# Side-chain replacements in a nanobody against an EthD domain-containing protein

The target is a bacterial EthD domain-containing protein.

Target sequence: MIKVSVMYPNNPGARFDHDYYRDKHMPLVKARLGDACKYYTIDKGLAGGAPGAPATYVGMCHIFCDTVEAFAAGMGQHGKEILADIPNYTDQQPVIQISEVVVGH

Starting nanobody, numbered sequentially along the chain: QWQLVESGGGLVQAGGSLRLSCTASGFTSRPYLEGWYRQTAGNEREWVAFILNGRRPYYADSVKGRFTISRDNAKNTVYLQMNSLKPEDTAVYYCATFLQDRGRLAFYWGQGTPVTVSS

Here is the predicted structure of the unmutated complex.
């Protein structure tokens, strides 16, 4: 199993519409990726690691796929539509990481 | 403006070889995924091979052991070496890339290069 993490930096004054992300964007992602997306999580940033530190990321998702191949196949079919929806909730550049899940649920 | 330009397609007999090239230009960042899809008439595009973060190759089961993906960083070019070609490999082959382009996540396609494998 692999995980695709899409993490948006917490920049003061930058737009991030959490309700759209939760209610529109991520349901679109799941609907289009279908079985390639086994499940996803959506996070709001609460705090950074140091006392009093603001969250490093304002919002993020984690998309769980059986394989990199499954993710690539889903993006090959639907990636243009999925990515075209991003301006509806943010103009920020995310940090992206693709990881192997070593211990999962 | 960015470009993805495929080349190296053509007609070849079964058992033959072709090498596809995809040259990328006009991008300022390195891709997360880059590689090849193929499409036959009336069907969805299927993935063929990818390089993850310029390092790790992945292959569809139907091409594993016959196809090799590689990249030349200096030329910003991805290659697909196709050996032991079968009539079932007949398709339009598309170069694809997943990256950040001007602050946005993007998935881009090339124009495609046709490959015909005759029996």
């Amino acid at each position: 199993m692999i995980k695709v993490s899409v993490m948006y930096p917490n920049n003061p004054g930058a737009r991030f519409d959490h309700d759209y992300y939760r209610d529109k964007h991520m349901p679109l992602v799941k609907a289009r990726l279908g079985d390639a997306c086994k499940y996803y999580t959506i996070d709001k940033g609460l705090a950074g690691g140091a006392p009093g530190a603001p969250a490093t990321y304002v919002g993020m998702c984690h998309i769980f796929c059986d394989t990199v191949e499954a993710f690539a196949a889903g993006m090959g079919q639907h990636g243009k539509e999925i990515l075209a929806d991003i301006p509806n909730y943010t103009d920020q550049q995310p940090v992206i990481q693709i990881s192997e899940v070593v211990v999962g649920h | 403006q960015w470009q993805l330009v495929e080349s190296g397609g053509g007609l070849v007999q079964a058992g033959g070889s072709l090498r596809l090239s995809c040259t990328a230009s006009g991008f300022t960042s390195r891709p997360y995924l880059e590689g090849w899809y193929r499409q036959t008439a009336g069907n969805e595009r299927e993935w063929v091979a990818f390089i993850l973060n310029g390092r790790r190759p992945y292959y569809a089961d139907s091409v594993k052991g016959r196809f090799t993906i590689s990249r030349d960083n200096a030329k910003n070019t991805v290659y697909l070496q196709m050996n032991s070609l079968k009539p079932e490999d007949t398709a339009v082959y598309y170069c694809a890339t997943f990256l950040q382009d001007r602050g946005r996540l993007a998935f881009y396609w090339g124009q495609g290069t046709p490959v015909t494998v005759s029996s």

All structures and binding outcomes here are computed predictions, not measurements.

## CDR3 and CDR1

The first candidate changes Phe107 to Trp in the binder's CDR3. If this replacement is made, the binder is predicted to bind the target less well. Either ring rests against Met75 and Gly76 in a target helix, but with Trp the binder loses contacts elsewhere: Tyr37 stops packing against target Ala72, Phe98 leaves target Phe71, and Gln100 loses its hydrogen bond to the backbone of target Pro94. The larger ring may disturb the fit of its neighbours. The starting design remains the baseline, the best design so far.

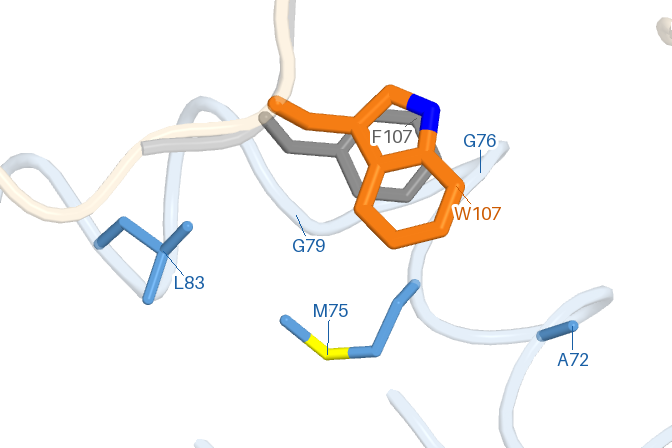
Binder Phe107 to Trp is shown near target Met75 and Gly76, with the old side chain gray, the new one orange and target residues blue. Each close-up shows one of several predicted models, with close polar atoms joined by dashes; the text follows the consensus of the predictions, so the two can differ.

The next candidate changes Tyr32 to Gln in the binder's CDR1. In terms of predicted binding, this is a large step backward from the baseline. Tyr32 lies against Ile96 on a target strand, whereas the Gln variant cannot be placed reliably on the target. A polar amide is probably a poor partner for the hydrocarbon side chain of isoleucine.

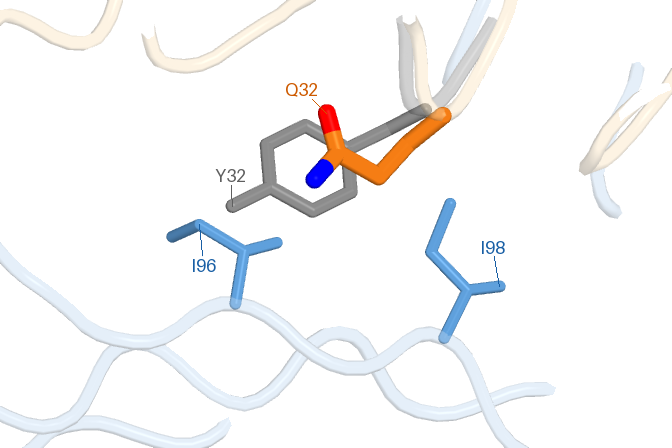
Binder Tyr32 to Gln is shown with target Ile96 and Ile98.

In the binder's CDR3, Gln100 is changed to Tyr. For binding to the target, the replacement is predicted to be detrimental. Gln100 touches target Gln93 and hydrogen-bonds to it and to the backbone of target Pro94. Tyr touches these loop residues without the hydrogen bonds. Binder Glu44 and Arg45 also let go of target Gln77, and binder Phe98 leaves target Phe71, which suggests that the bulky ring shifts how the binder sits.

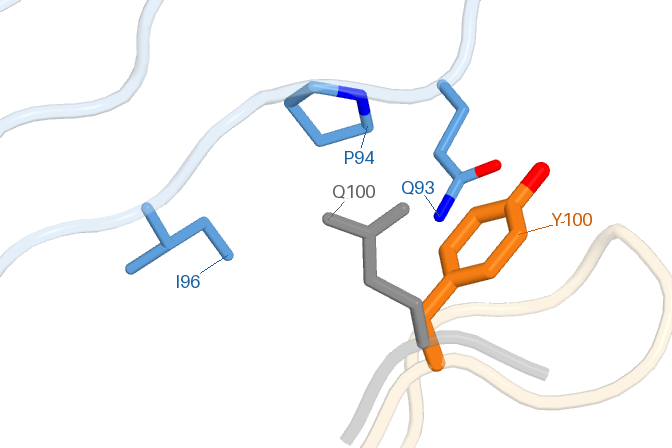
Binder Gln100 to Tyr is shown with target Gln93, Pro94 and Ile96.

## The CDR2 side

This candidate changes Tyr58 to Glu in the binder's CDR2. The computed outcome for engagement of the target is a large loss. Tyr58 covers Val68 and Glu69 on a target helix, and no trustworthy arrangement of the complex emerges with Glu. The replacement removes a broad packing surface and may also bring a negative charge close to that of target Glu69.

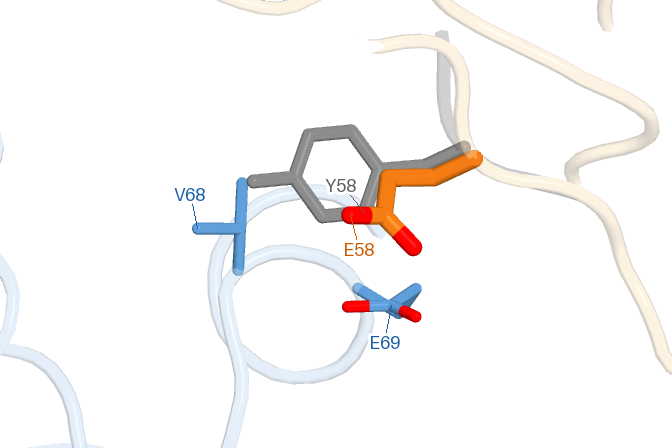
Binder Tyr58 to Glu is shown with target Val68 and Glu69.

Two replacements come together in the binder's CDR2, Asn53 to Ser and Pro57 to Leu. The paired change helps predicted binding. Neither position keeps a steady contact with the target, before or after. Elsewhere, binder Leu52 gains contact with target Val68, while binder Tyr37 stops packing against target Ala72. Removing a proline may let the loop settle differently, but the contacts do not clearly explain the gain, and neither replacement can be credited alone. Both enter the baseline.

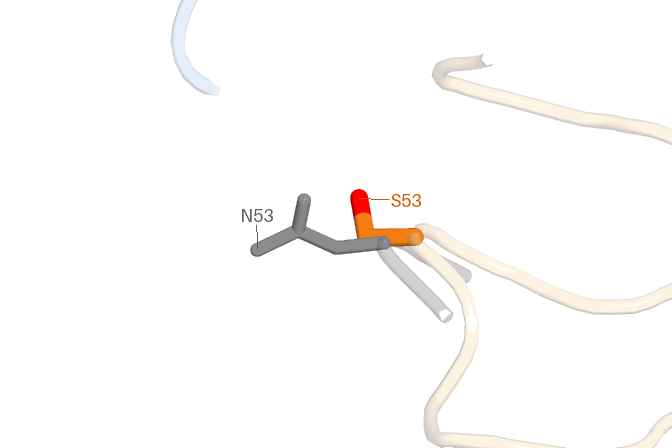
Binder Asn53 to Ser is shown, with no target residue near enough to draw.

## CDR1 and the target loop at Gln93

The next candidate combines binder Tyr32 to Glu in CDR1 with Gln100 to Met in CDR3. If both replacements are made, the binder is expected to bind far worse. Glu32 lacks the tyrosine's contact with target Ile96. Met100 touches target Pro94 but gives up the glutamine's hydrogen bonds and its contact with target Gln93. Binder Trp109 reaches target Lys80, while binder Leu33 leaves target Ala72. A charge facing a nonpolar strand is a plausible cause, although the two effects cannot be separated.

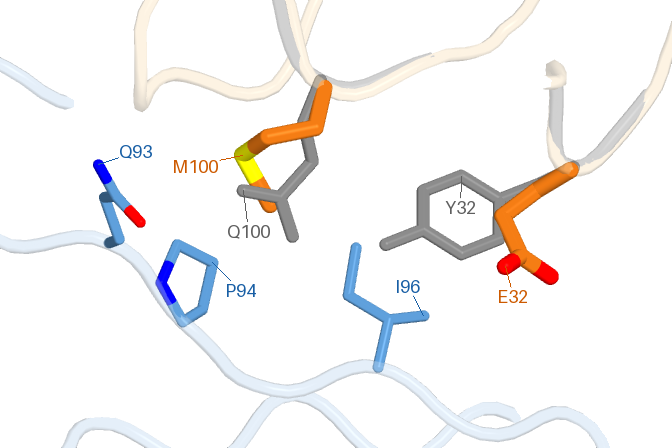
Binder Tyr32 to Glu and Gln100 to Met are shown with target Gln93, Pro94 and Ile96.

In the binder's CDR1, Leu33 is changed to Tyr. In terms of modelled binding, this is a step backward from the baseline. Leu33 sits against Phe71 and Ala72 in a target helix, and Tyr keeps only Ala72. A compact aliphatic side chain seems to fit beside target Phe71 better than a long, rigid ring does.

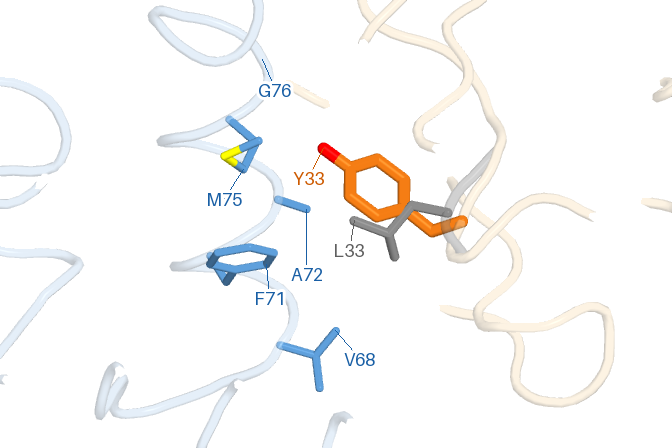
Binder Leu33 to Tyr is shown with target residues including Phe71 and Ala72.

Another candidate changes binder Gln100 to Ile in CDR3. For binding to the target, the replacement is predicted to be beneficial. Ile forgoes the glutamine's hydrogen bonds and lies against target Gln93 and Pro94, and binder Arg104 gains contact with target Pro87. Interface hydrogen bonds replace bonds to water, so their net value can be small, and nonpolar packing may be worth more here. Tyr touches the same target residues yet fares worse than Gln, so shape probably matters too. Ile100 joins the baseline.

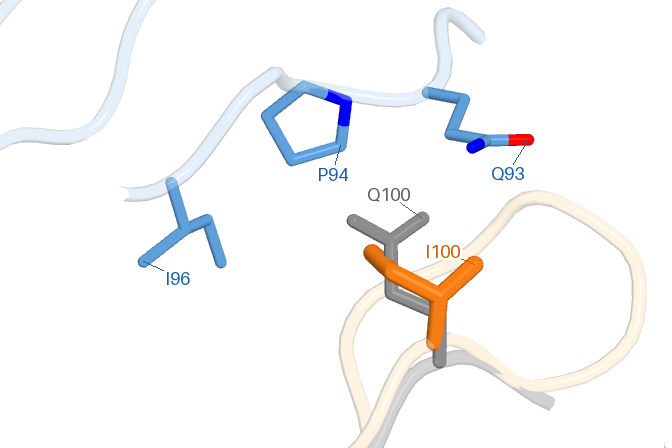
Binder Gln100 to Ile is shown with target Gln93, Pro94 and Ile96.

## The target's helices and the neighbouring loop

Within the binder's CDR3, Phe98 to Tyr is paired with Ile100 to Asp. The predicted outcome for engagement of the target is a large loss. Phe98 contacts the target's helical residues Phe71, Met75 and Leu83, and Tyr loses Phe71. Asp100 touches and hydrogen-bonds to target Gln93 but loses the isoleucine's contact with target Pro94. Both replacements add polar groups that may be costly to bury, and the share of each is unknown.

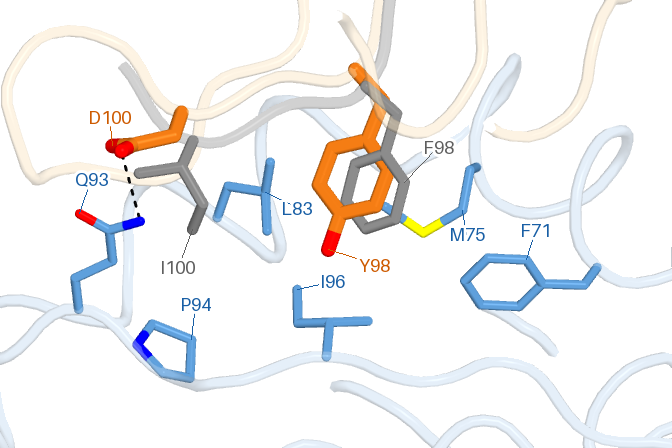
Binder Phe98 to Tyr and Ile100 to Asp are shown with target Phe71, Met75, Leu83, Gln93 and Pro94.

Further along the binder's CDR3, Leu105 is changed to Tyr. The change hurts predicted binding badly. Leu105 nestles among target Leu83, Ile86, Pro94 and Ile96, and Tyr trades Ile86 for target Gln93. Binder Tyr32 gains target Ile98, but binder Leu33 loses target Phe71 and Ala72, and binder Phe98 also loses Phe71. The ring appears too large or too polar for this hydrophobic patch.

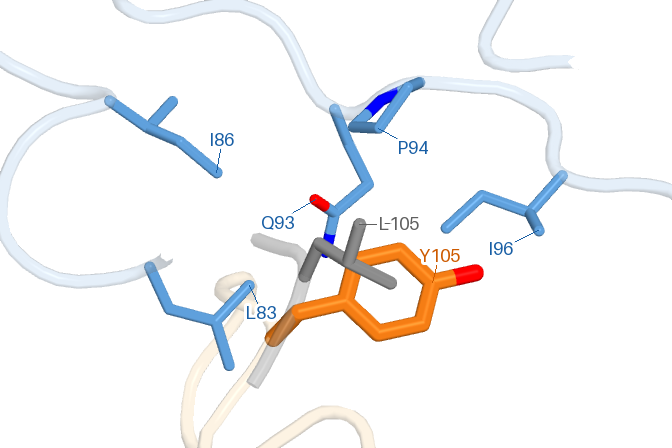
Binder Leu105 to Tyr is shown with target Leu83, Ile86, Gln93, Pro94 and Ile96.

The next candidate joins binder Phe50 to Tyr in CDR2 with Ile100 to Ser in CDR3. If these replacements are made, the binder is predicted to bind much worse. In the baseline, Phe50 meets target Val68, Glu69 and Ala72, and Ile100 meets target Gln93 and Pro94. The variant has no dependable modelled position on the target, so contacts cannot show whether the added ring hydroxyl, the small polar serine or both are responsible.

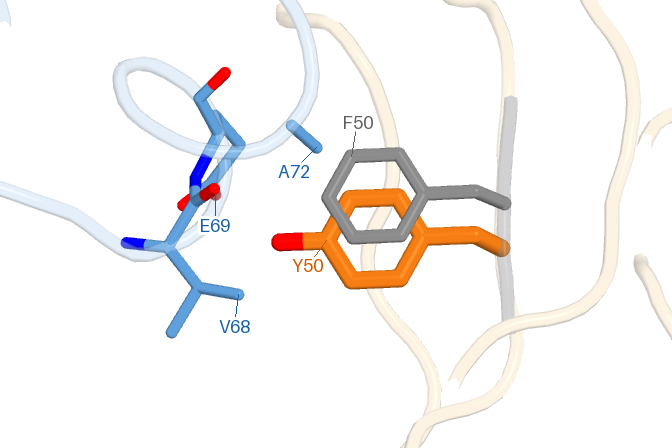
Binder Phe50 to Tyr is shown with target Val68, Glu69 and Ala72.

In the binder's CDR3, Phe98 is changed to Ile. In terms of computed binding, this is a large step backward from the baseline. Ile keeps target Met75 but loses target Phe71 and Leu83. Binder Phe107 picks up target Gly79 and Lys80, while binder Leu52 leaves target Val68 and binder Ile100 leaves target Pro94. Hydrophobicity alone seems insufficient at position 98, where the phenyl ring's reach probably matters.

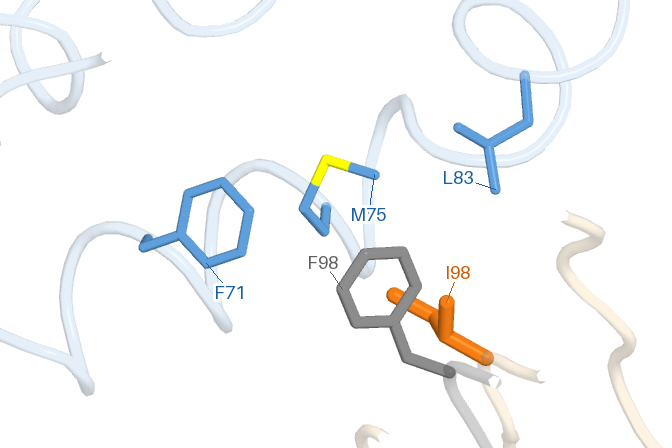
Binder Phe98 to Ile is shown with target Phe71, Met75 and Leu83.

## Around the target strand at Ile96

This candidate changes binder Tyr32 to Ala in CDR1. For binding to the target, the replacement is predicted to be strongly detrimental. Where the ring rests on target Ile96, the methyl group only grazes it, and binder Leu52 also loses target Val68. Alanine is nonpolar but apparently too small to cover the strand.

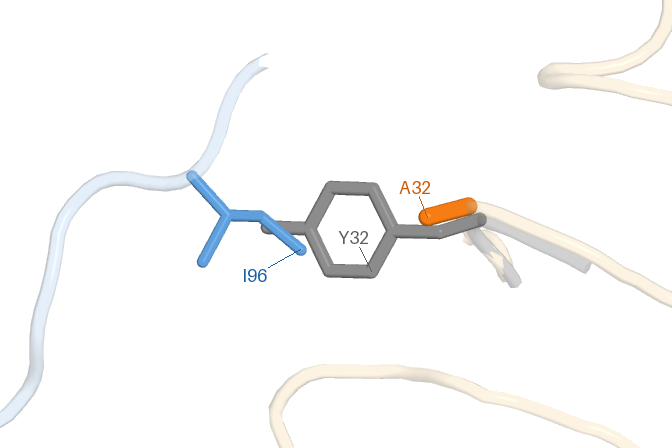
Binder Tyr32 to Ala is shown with target Ile96.

At the same binder position, Tyr32 is changed to Leu. The predicted outcome for engagement of the target is an improvement. Leu keeps target Ile96 and adds target Ile98. Binder Phe98 now reaches Ile96 too, and binder Leu105 reaches target Val6, although binder Leu33 loses target Ala72. Taken with Gln and Ala, this suggests that the strand's isoleucines suit a sizeable nonpolar partner, with branched leucine fitting better than a flat ring. Leu32 is carried into the baseline.

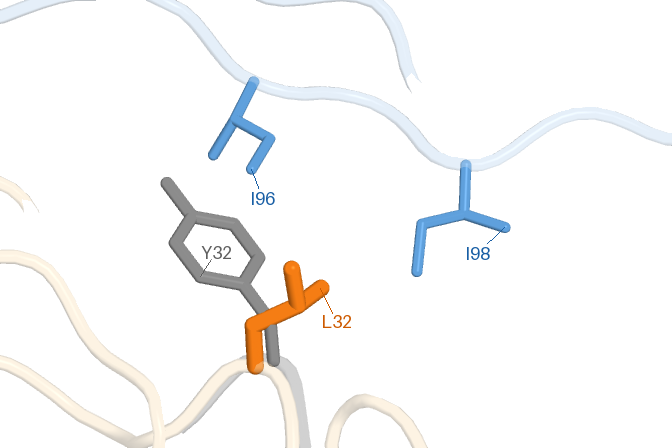
Binder Tyr32 to Leu is shown with target Ile96 and Ile98.

The next candidate changes binder Phe98 to Val in CDR3. The change greatly hurts modelled binding. Phe98 now spans target Phe71, Met75, Leu83 and Ile96, whereas Val makes no lasting contact with the target. Binder Leu105 also loses target Val6 and Pro94. As with Ile, the shorter side chain probably leaves a gap in the hydrophobic centre of the interface.

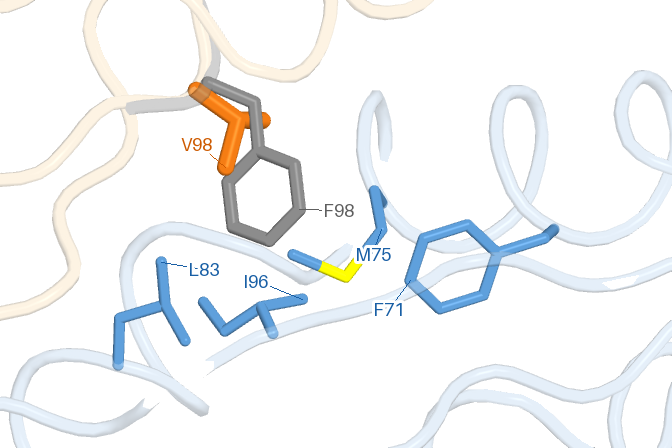
Binder Phe98 to Val is shown with target Phe71, Met75, Leu83 and Ile96.

Changing binder Ile100 to Gln restores the starting residue at this CDR3 position. If this replacement is made, the binder is expected to bind far worse. Gln regains the hydrogen bond to the backbone of target Pro94 but lacks the isoleucine's packing against target Gln93. Binder Leu33 recovers target Ala72, while binder Glu44, Arg104 and Leu105 lose target Gln77, Pro87 and Val6, respectively. The hydrogen bond seems not to repay the lost packing, and Ile100 stays.

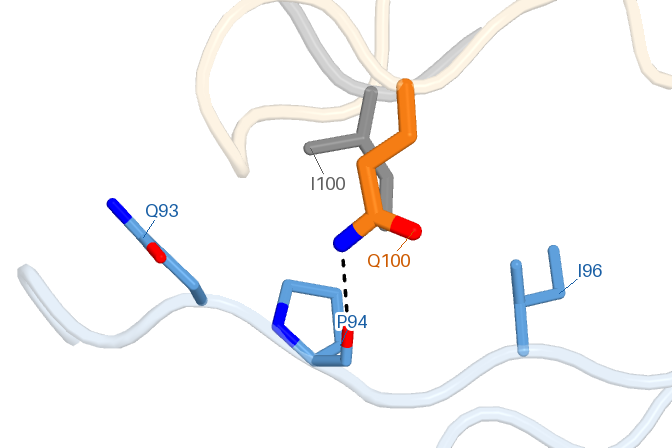
Binder Ile100 to Gln is shown with target Gln93, Pro94 and Ile96.

## The whole interface

The best design carries Tyr32 to Leu, Asn53 to Ser, Pro57 to Leu and Gln100 to Ile. It is predicted to bind far better than the starting nanobody, and its interface is modelled with confidence.

Final sequence: QWQLVESGGGLVQAGGSLRLSCTASGFTSRPLLEGWYRQTAGNEREWVAFILSGRRLYYADSVKGRFTISRDNAKNTVYLQMNSLKPEDTAVYYCATFLIDRGRLAFYWGQGTPVTVSS

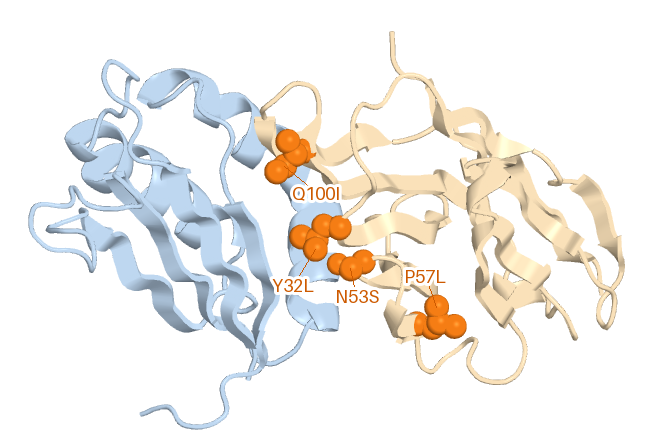
The final complex is shown with the target pale blue, the binder pale orange and the side chains that differ from the start as orange spheres.

The predictions favor well-fitted nonpolar side chains where the target's helices meet its strands. Binder position 98 does best with Phe, which bridges target Phe71, Met75, Leu83 and Ile96. Leucine is favored at binder position 32 against target Ile96 and Ile98, at 33 against target Phe71, and at 105 against target Val6, Leu83, Pro94 and Ile96. Beside target Gln93, binder position 100 does better with compact Ile than with hydrogen-bonding Gln.

Along the target's helices, the predictions favor keeping binder Tyr58 over target Val68 and Glu69, and binder Phe107 over target Met75 and Gly76. Binder Ser53 and Leu57 are supported only as a pair, and Phe50 is never varied alone. The binder's framework residues Tyr37, Glu44, Arg45, Trp47 and Trp109 also contact the helical surface, but their preferences are untested.

The replacements to avoid, on these predictions, are larger rings at binder positions 33, 100, 105 and 107, shorter aliphatic side chains at 98, a tiny or polar residue at 32, and a negative charge at 58.